# Fitting a nanobody to a mixed surface on a PadR domain

A surface that interleaves hydrophobic and charged side chains poses a chemical problem: a binder has to cover the greasy patches without burying a charge that has no partner. The site on this target, a bacterial PadR N-terminal domain-containing transcription regulator, was such a surface, assembled from helices, strands and loops. All structures and binding effects here are computed predictions, and none should be taken as an experimental result.

Target sequence: MIIDSFKNLTESMFYVLMAFYEKETFGTEIVEFITRVSNGRVPMGPGTLYTILSKFEEGGLIIEIAVEGRKRTYQITQKGRDVFDEEIRRLDEVLETAHSLKKRVDDHKV

Starting nanobody: QVQLQESGGGLVQAGGSLRLSCAASGSSVVGNIATWYRQAPGKQREWVATMDDGGKLFYASSVEGRFTLSRDNAKNTVYLQMNSLKPEDTAVYYCNLIANFRKYWGQGTQVTVSS

Predicted complex (target, then binder):
């Protein structure tokens, strides 16, 4: 069961977790990934990134697996995968609700 | 309430061995994340080794091949077997458990390796 801290990820948190879902990675690589997959729509500053990484590590969604000088490489845990999967389900439900409303409203137009 | 108690530290000659224990209460070590860190005086805390929530083991390069993580589920205890100890291994060793999306720390145990 997922606790309230990770039930509703911000868009930035979701993209960071997505980067780790793909592979173990580190700071600059995460920024490059997010820029690419979001077509630059999701900006990621270093302060925001390190705040998100700290939160994920404290919560056990990612773990440190290597340290070389200042480069810290992390890997997603099973708990992190569960959080990511639940966010997908939540977003699917939101979209289903929105599509249903839109269809109902649009079908009543002349 | 989750509590962690480290033990097994002490003074040992270079080349010697110690086994550290991290006994947990209030939460299981099984299915959770256990990590050992160490900190020498005047230095930043250093990651040593992790057992992840699936039981997979990871080691810092400075200790790989010399240190081994293990677990006794019946005693709810994680162990760090430290072999071929070097003076640079001298530090306070802390165990850490992440359970229920929260991080818990022990008070630490001193390891001193003399030359």

Numbering is sequential along each chain and follows no antibody scheme. In the starting model, the nanobody's CDR1 hydrogen-bonded to target K79 through N32 and the backbone of G31, while its I33 lay against target G60, I63 and T77. Framework W47 covered target E64 and I65. The binder also reached the target through D53 and F58 in CDR2 and I98 and F101 in CDR3. Each design was made from the running best and compared with it.

## F58I

F58I gave much lower predicted affinity. The binder's CDR2 phenylalanine had rested on target strand residues I63, I65 and Q75, and with isoleucine no reliable pose emerged. Both residues are hydrophobic, so the loss suggests that this patch needed the reach and flat face of a ring.

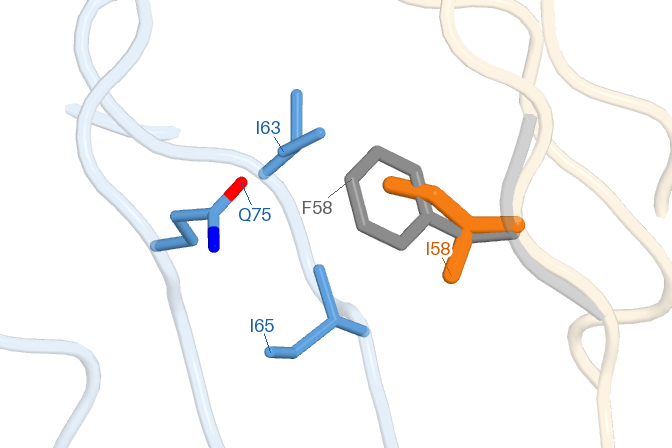
F58I laid onto the earlier pose, with the old side chain in gray, the new one in orange and target I63, I65 and Q75 in blue. These views use one predicted model apiece and draw its polar contacts as dashes; the text counts only contacts that most of the models share.

## D53E

D53E was computed to be strongly unfavorable. The CDR2 aspartate had formed a salt bridge with target K79, touched Q78 and hydrogen-bonded to the backbone of both. Glutamate kept the charge but left the complex uncertain. Backbone partners have little freedom to adjust, so the extra methylene probably put the carboxylate out of register.

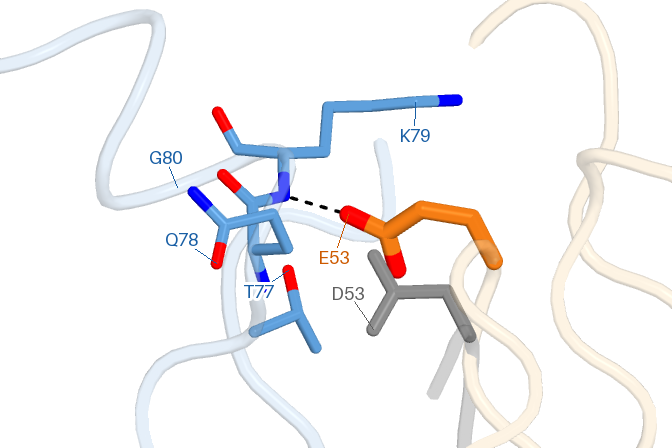
D53E beside target T77, Q78, K79 and G80.

## F101M

Substituting F101M in CDR3 was predicted to be very harmful. The ring had sat in a hydrophobic cluster of target I2, I3, F6, G59, L61 and V83, whereas the methionine design had no convincing placement. A narrow, flexible chain presumably could not replace so broad a surface.

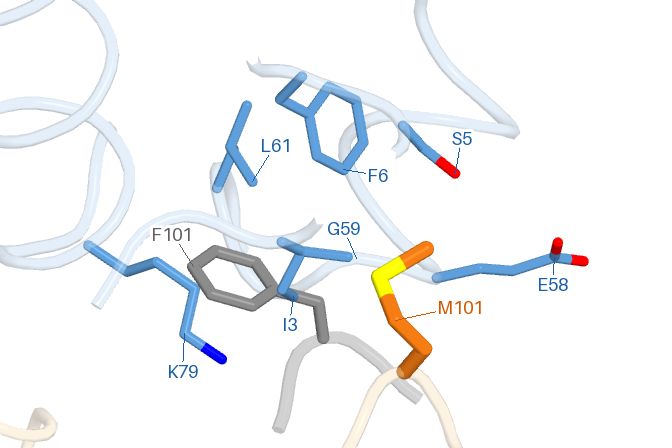
F101M among target residues including I3, F6, G59 and L61.

## F101L

With F101L, predicted affinity again fell far below the running best, and the binding mode could not be defined. Leucine is more compact than methionine but is likewise aliphatic. Together, the results suggested that the target cluster around F6 and L61 selected for shape as well as hydrophobicity.

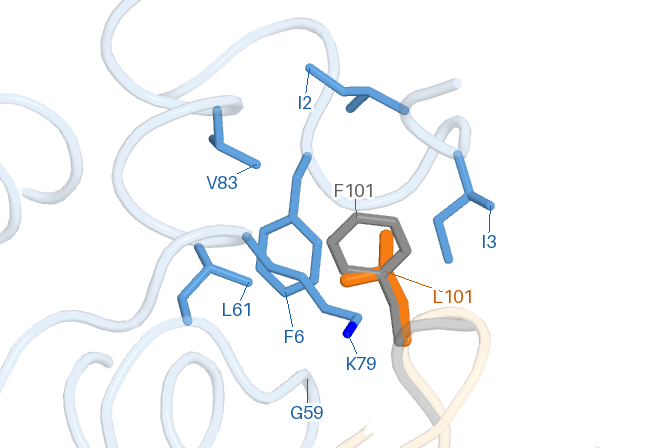
F101L laid onto the earlier pose, near target I2, I3, F6, L61 and V83.

## F58Y/F101L/R102H

The combination F58Y/F101L/R102H was computed to be unfavorable. The nanobody shifted, and its Y58 kept target I63 and hydrogen-bonded to the Q78 backbone but left I65 and Q75. Binder L101 only grazed target E58 and G59, and H102 lost the arginine's faint contact with E58.

Elsewhere, binder K103 came to rest on target E57, while G31 lost its bond to target K79 and I33 left target I63 and T77. Withdrawal from the hydrophobic cluster is a plausible cause, although the contacts did not explain why this design suffered less than F101L alone.

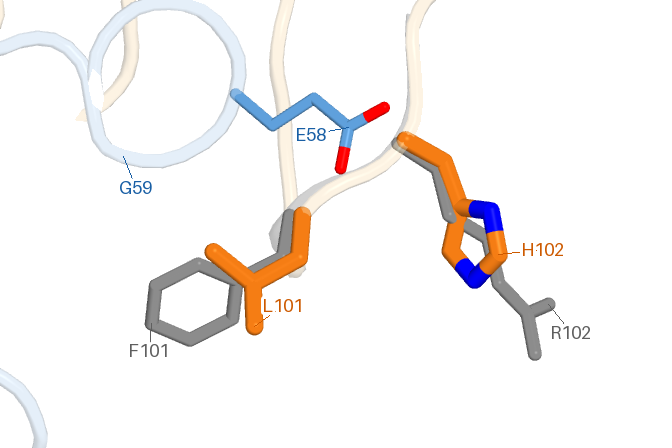
F101L and R102H near target E58 and G59, with the old binder laid onto the new pose.

## D52W

Predicted affinity was far lower with D52W. This CDR2 aspartate had only brushed target I63, and tryptophan yielded no dependable complex. A lightly engaged position need not have spare room, and the indole may have crowded the target strand.

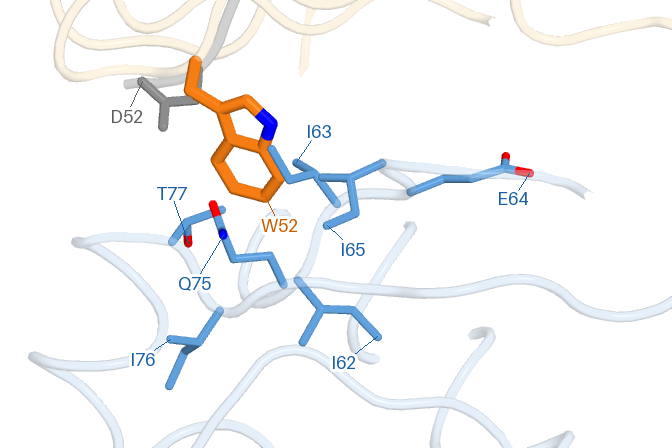
D52W laid onto the earlier pose, near target I63, E64, I65 and Q75.

## F101S

F101S was predicted to be severely harmful, leaving no well-defined pose. Serine is small and polar, so it would be expected to offer little to target I3, F6, L61 and V83, which the binder's ring had covered.

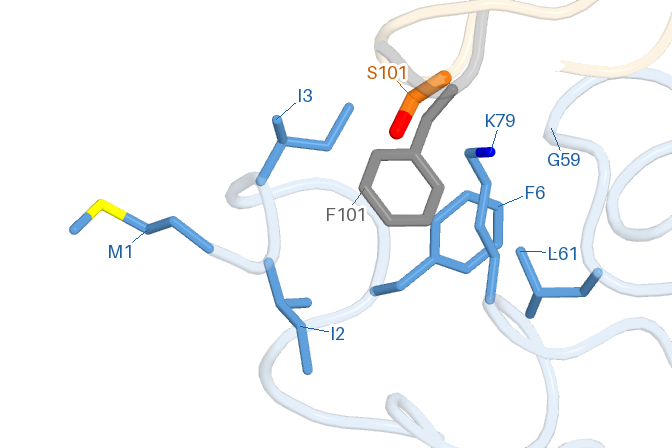
F101S laid onto the earlier pose, facing target I2, I3, F6 and L61.

## F58K

The substitution F58K was computed to be highly unfavorable. The ring's contacts with target I63, I65 and Q75 gave way to an uncertain binding mode. Like isoleucine, lysine lacks an aromatic face, and it may have paid a further cost for bringing a charge to a largely nonpolar patch.

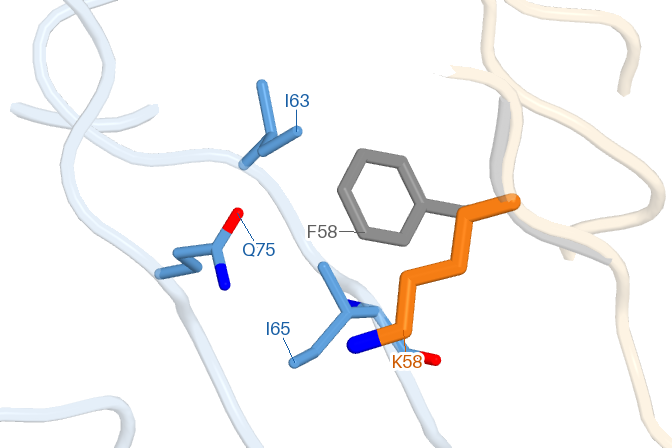
F58K laid onto the earlier pose, over target I63, I65 and Q75.

## K103H

K103H lowered predicted affinity sharply, and the nanobody could not be placed reliably. The CDR3 lysine had made only glancing contact with target helix residues E57 and E58, too little to explain such a loss. Charges attract without close packing, however, so a shorter, mostly neutral histidine may have given up a useful pull toward these glutamates.

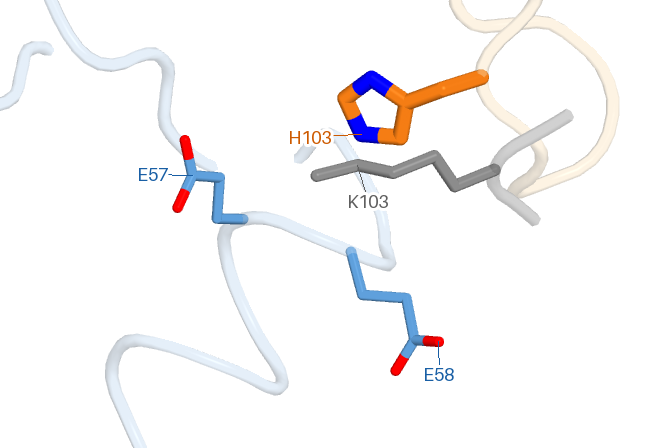
K103H next to target E57 and E58.

## G54L

G54L raised predicted affinity and became the running best. The CDR2 glycine had made no lasting contact, whereas leucine settled against target Q78, beside the bonds made by binder D53. Glutamine's methylenes can support nonpolar packing, and replacing glycine may also have steadied the loop.

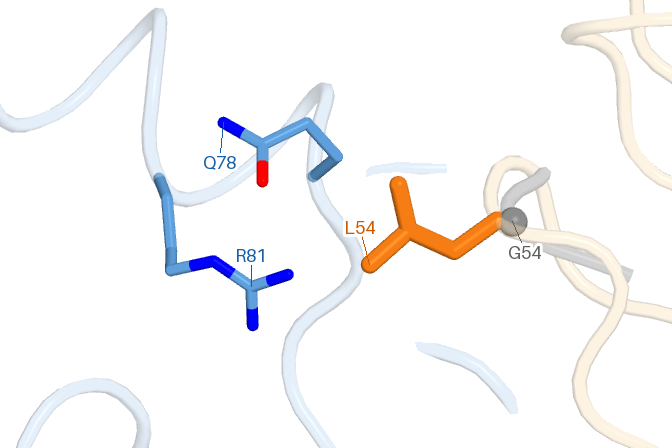
G54L near target Q78 and R81.

## I33V/I98Q/R102L

Together, I33V/I98Q/R102L were predicted to be very harmful, and gave no trustworthy pose. Binder I33 had touched target G60, I63 and T77, I98 had covered G60, and R102 had skimmed E58. The design shortened one hydrophobic contact, made another polar and removed a positive charge near an acid. Any of these could have mattered.

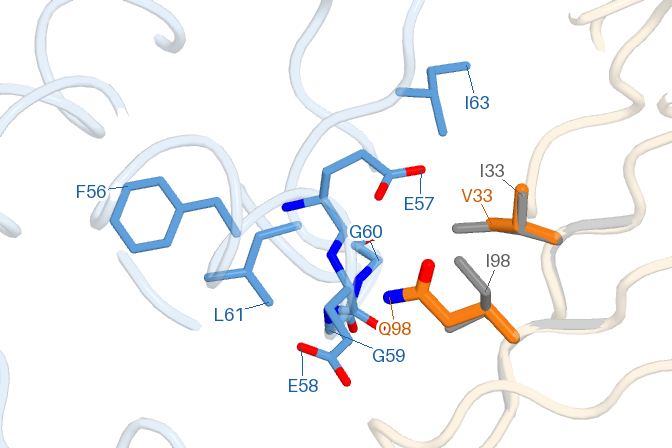
I98Q and I33V laid onto the earlier pose, near target E58, G59, G60 and I63.

## L54F

L54F was computed to be strongly unfavorable. Leucine had fitted against target Q78, but phenylalanine left the complex unresolved. The larger, rigid ring may have been too bulky for this part of CDR2.

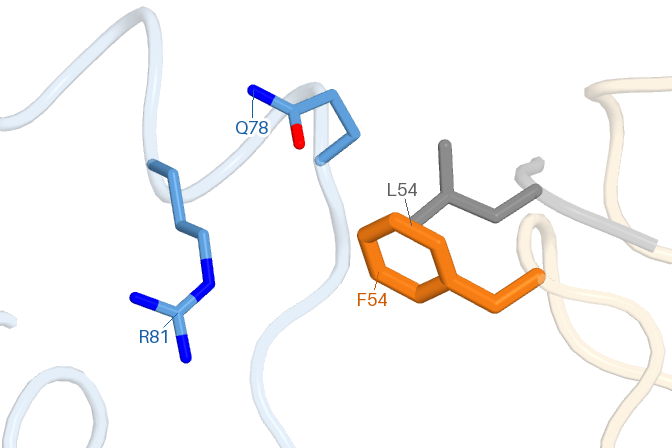
L54F near target Q78 and R81.

## F101Y

Predicted affinity was higher with F101Y, which joined G54L in the running best. In the preceding model, the phenylalanine had contacted target I3, F6, G59, L61 and V83. Tyrosine kept these and also reached M1, I2 and K79. No hydrogen bond appeared for its hydroxyl, so the likelier explanation is that it preserved the aromatic fit while extending it slightly.

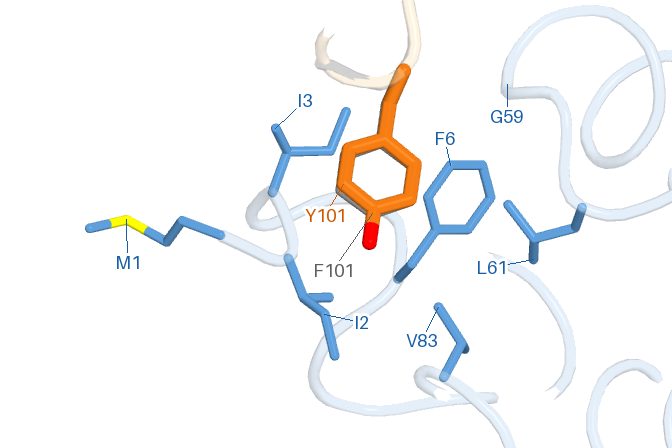
F101Y among target M1, I2, I3, F6, G59, L61 and V83.

## T50N/L54F/I98L

T50N/L54F/I98L brought a large drop in predicted affinity, with no credible pose. Binder T50, L54 and I98 had rested on target I63, Q78 and G60, respectively. Because L54F had been strongly unfavorable alone, this design said little about the other substitutions.

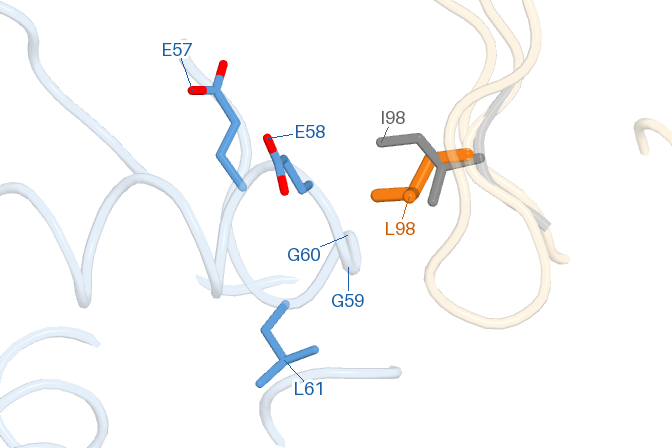
I98L laid onto the earlier pose, near target G59, G60 and L61.

## A34V/I98V/K103R

A34V/I98V/K103R was predicted to be harmless but no improvement, so the running best stood. Position 34 in CDR1 had no steady target contact with either side chain. V98 traded isoleucine's packing on target G60 for light touches on E58, G59, G60 and K79.

Binder K103 by now lay against target E58, and arginine added a salt bridge to it along with hydrogen bonds to the backbone of E57 and E58. Gains and losses may have cancelled, or each may have been small.

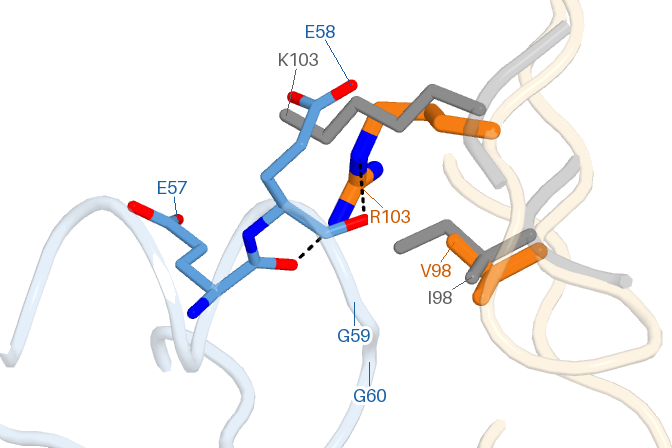
K103R and I98V beside target E57, E58, G59 and G60.

## K103R

On its own, K103R left predicted affinity about the same and was not carried forward. Arginine kept the lysine's packing on target E58, formed a salt bridge with it and hydrogen-bonded to the E57 backbone. Such bonds compete with water and may bring little net gain. Set beside K103H, the result suggested that a long, positive side chain was what counted.

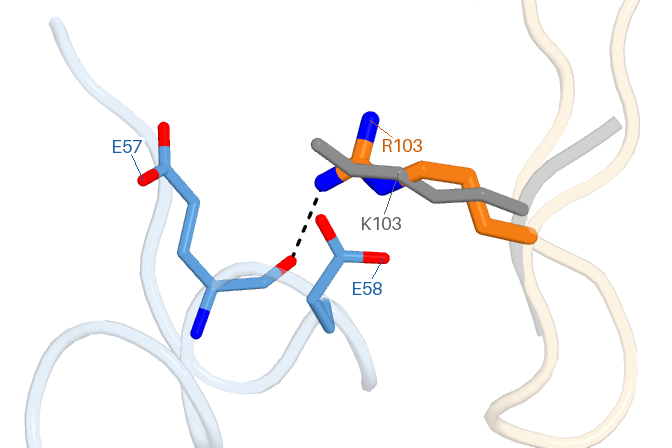
K103R beside target E57 and E58.

## L54N

L54N was computed to be roughly neutral, and leucine stayed. Asparagine made only slight contact with target Q78, so close packing there was unlikely to be the whole reason for leucine's advantage over glycine. A medium-sized side chain, polar or not, may have been enough to support the loop.

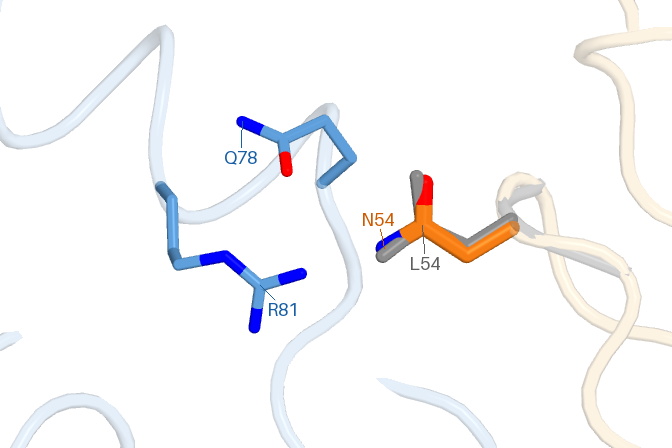
L54N near target Q78 and R81.

## L54F with Y101 present

Repeated on the Y101 background, L54F was again predicted to be very harmful. Leucine's contact with target Q78 was once more replaced by an uncertain pose. The change in CDR3 did not rescue the ring, consistent with a local size limit.

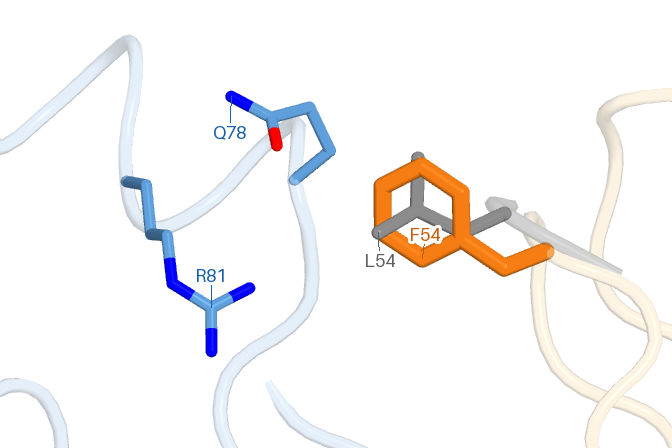
L54F in the Y101 background, near target Q78 and R81.

## A34V/T50I/K103R

A34V/T50I/K103R gave higher predicted affinity and became the running best. Binder V34 still made no steady contact, and I50 in CDR2 only brushed target I63 and E64, where threonine had packed on I63. R103 lay against target E58, formed a salt bridge with it and hydrogen-bonded to the backbone of E57 and E58. Binder W47 also gained a hydrogen bond to target E64.

T50I distinguished this design from the neutral ones containing K103R, and it may have adjusted the seating of W47. It was never tested alone, however, so the gain belongs to the combination.

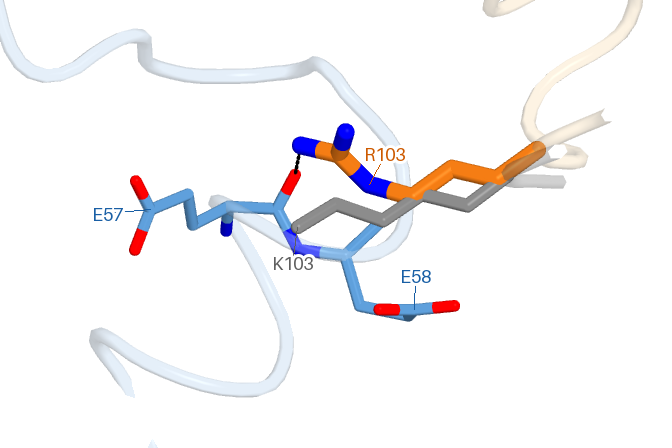
K103R in the A34V/T50I/K103R design, beside target E57 and E58.

## The resulting nanobody

That design was the overall best. It carried A34V/T50I/G54L/F101Y/K103R, with a confidently modelled interface and much higher predicted affinity than the start.

Final nanobody: QVQLQESGGGLVQAGGSLRLSCAASGSSVVGNIVTWYRQAPGKQREWVAIMDDLGKLFYASSVEGRFTLSRDNAKNTVYLQMNSLKPEDTAVYYCNLIANYRRYWGQGTQVTVSS

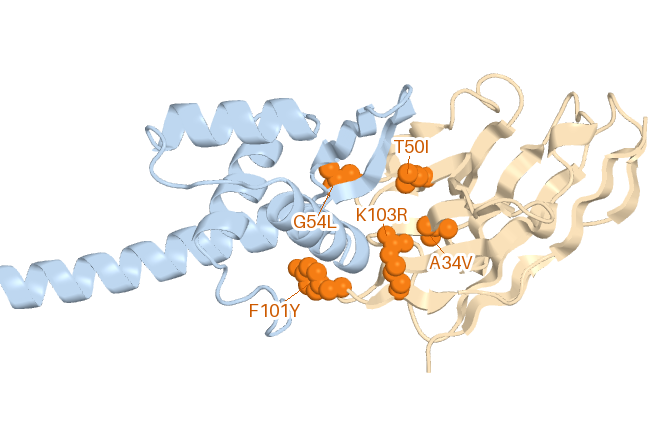
The whole final complex, with the target in pale blue, the binder in pale orange and the side chains that differ from the start as orange spheres.

## What this target wants from a binder

The predictions favored aromatic rings on the hydrophobic patches. Binder position 101 did best with tyrosine in the target cluster around I3, F6, L61 and V83, and position 58 with phenylalanine over target I63, I65 and Q75. Aliphatic, small or charged replacements were unfavorable wherever they were tried at these positions.

At the polar edges, the models favored aspartate at binder 53 for target K79 and the adjoining backbone, and lysine or arginine at 103 facing target E57 and E58. Position 54 suited a medium-sized side chain, leucine or asparagine, beside target Q78. V34 and I50 were favored only together with R103. Binder G31, N32, I33, W47 and I98 completed the interface, although none was varied alone.

The predictions argued against glutamate at 53, histidine at 103, tryptophan at 52 and phenylalanine at 54. On this surface, side-chain length and shape appeared to matter as much as charge or hydrophobicity.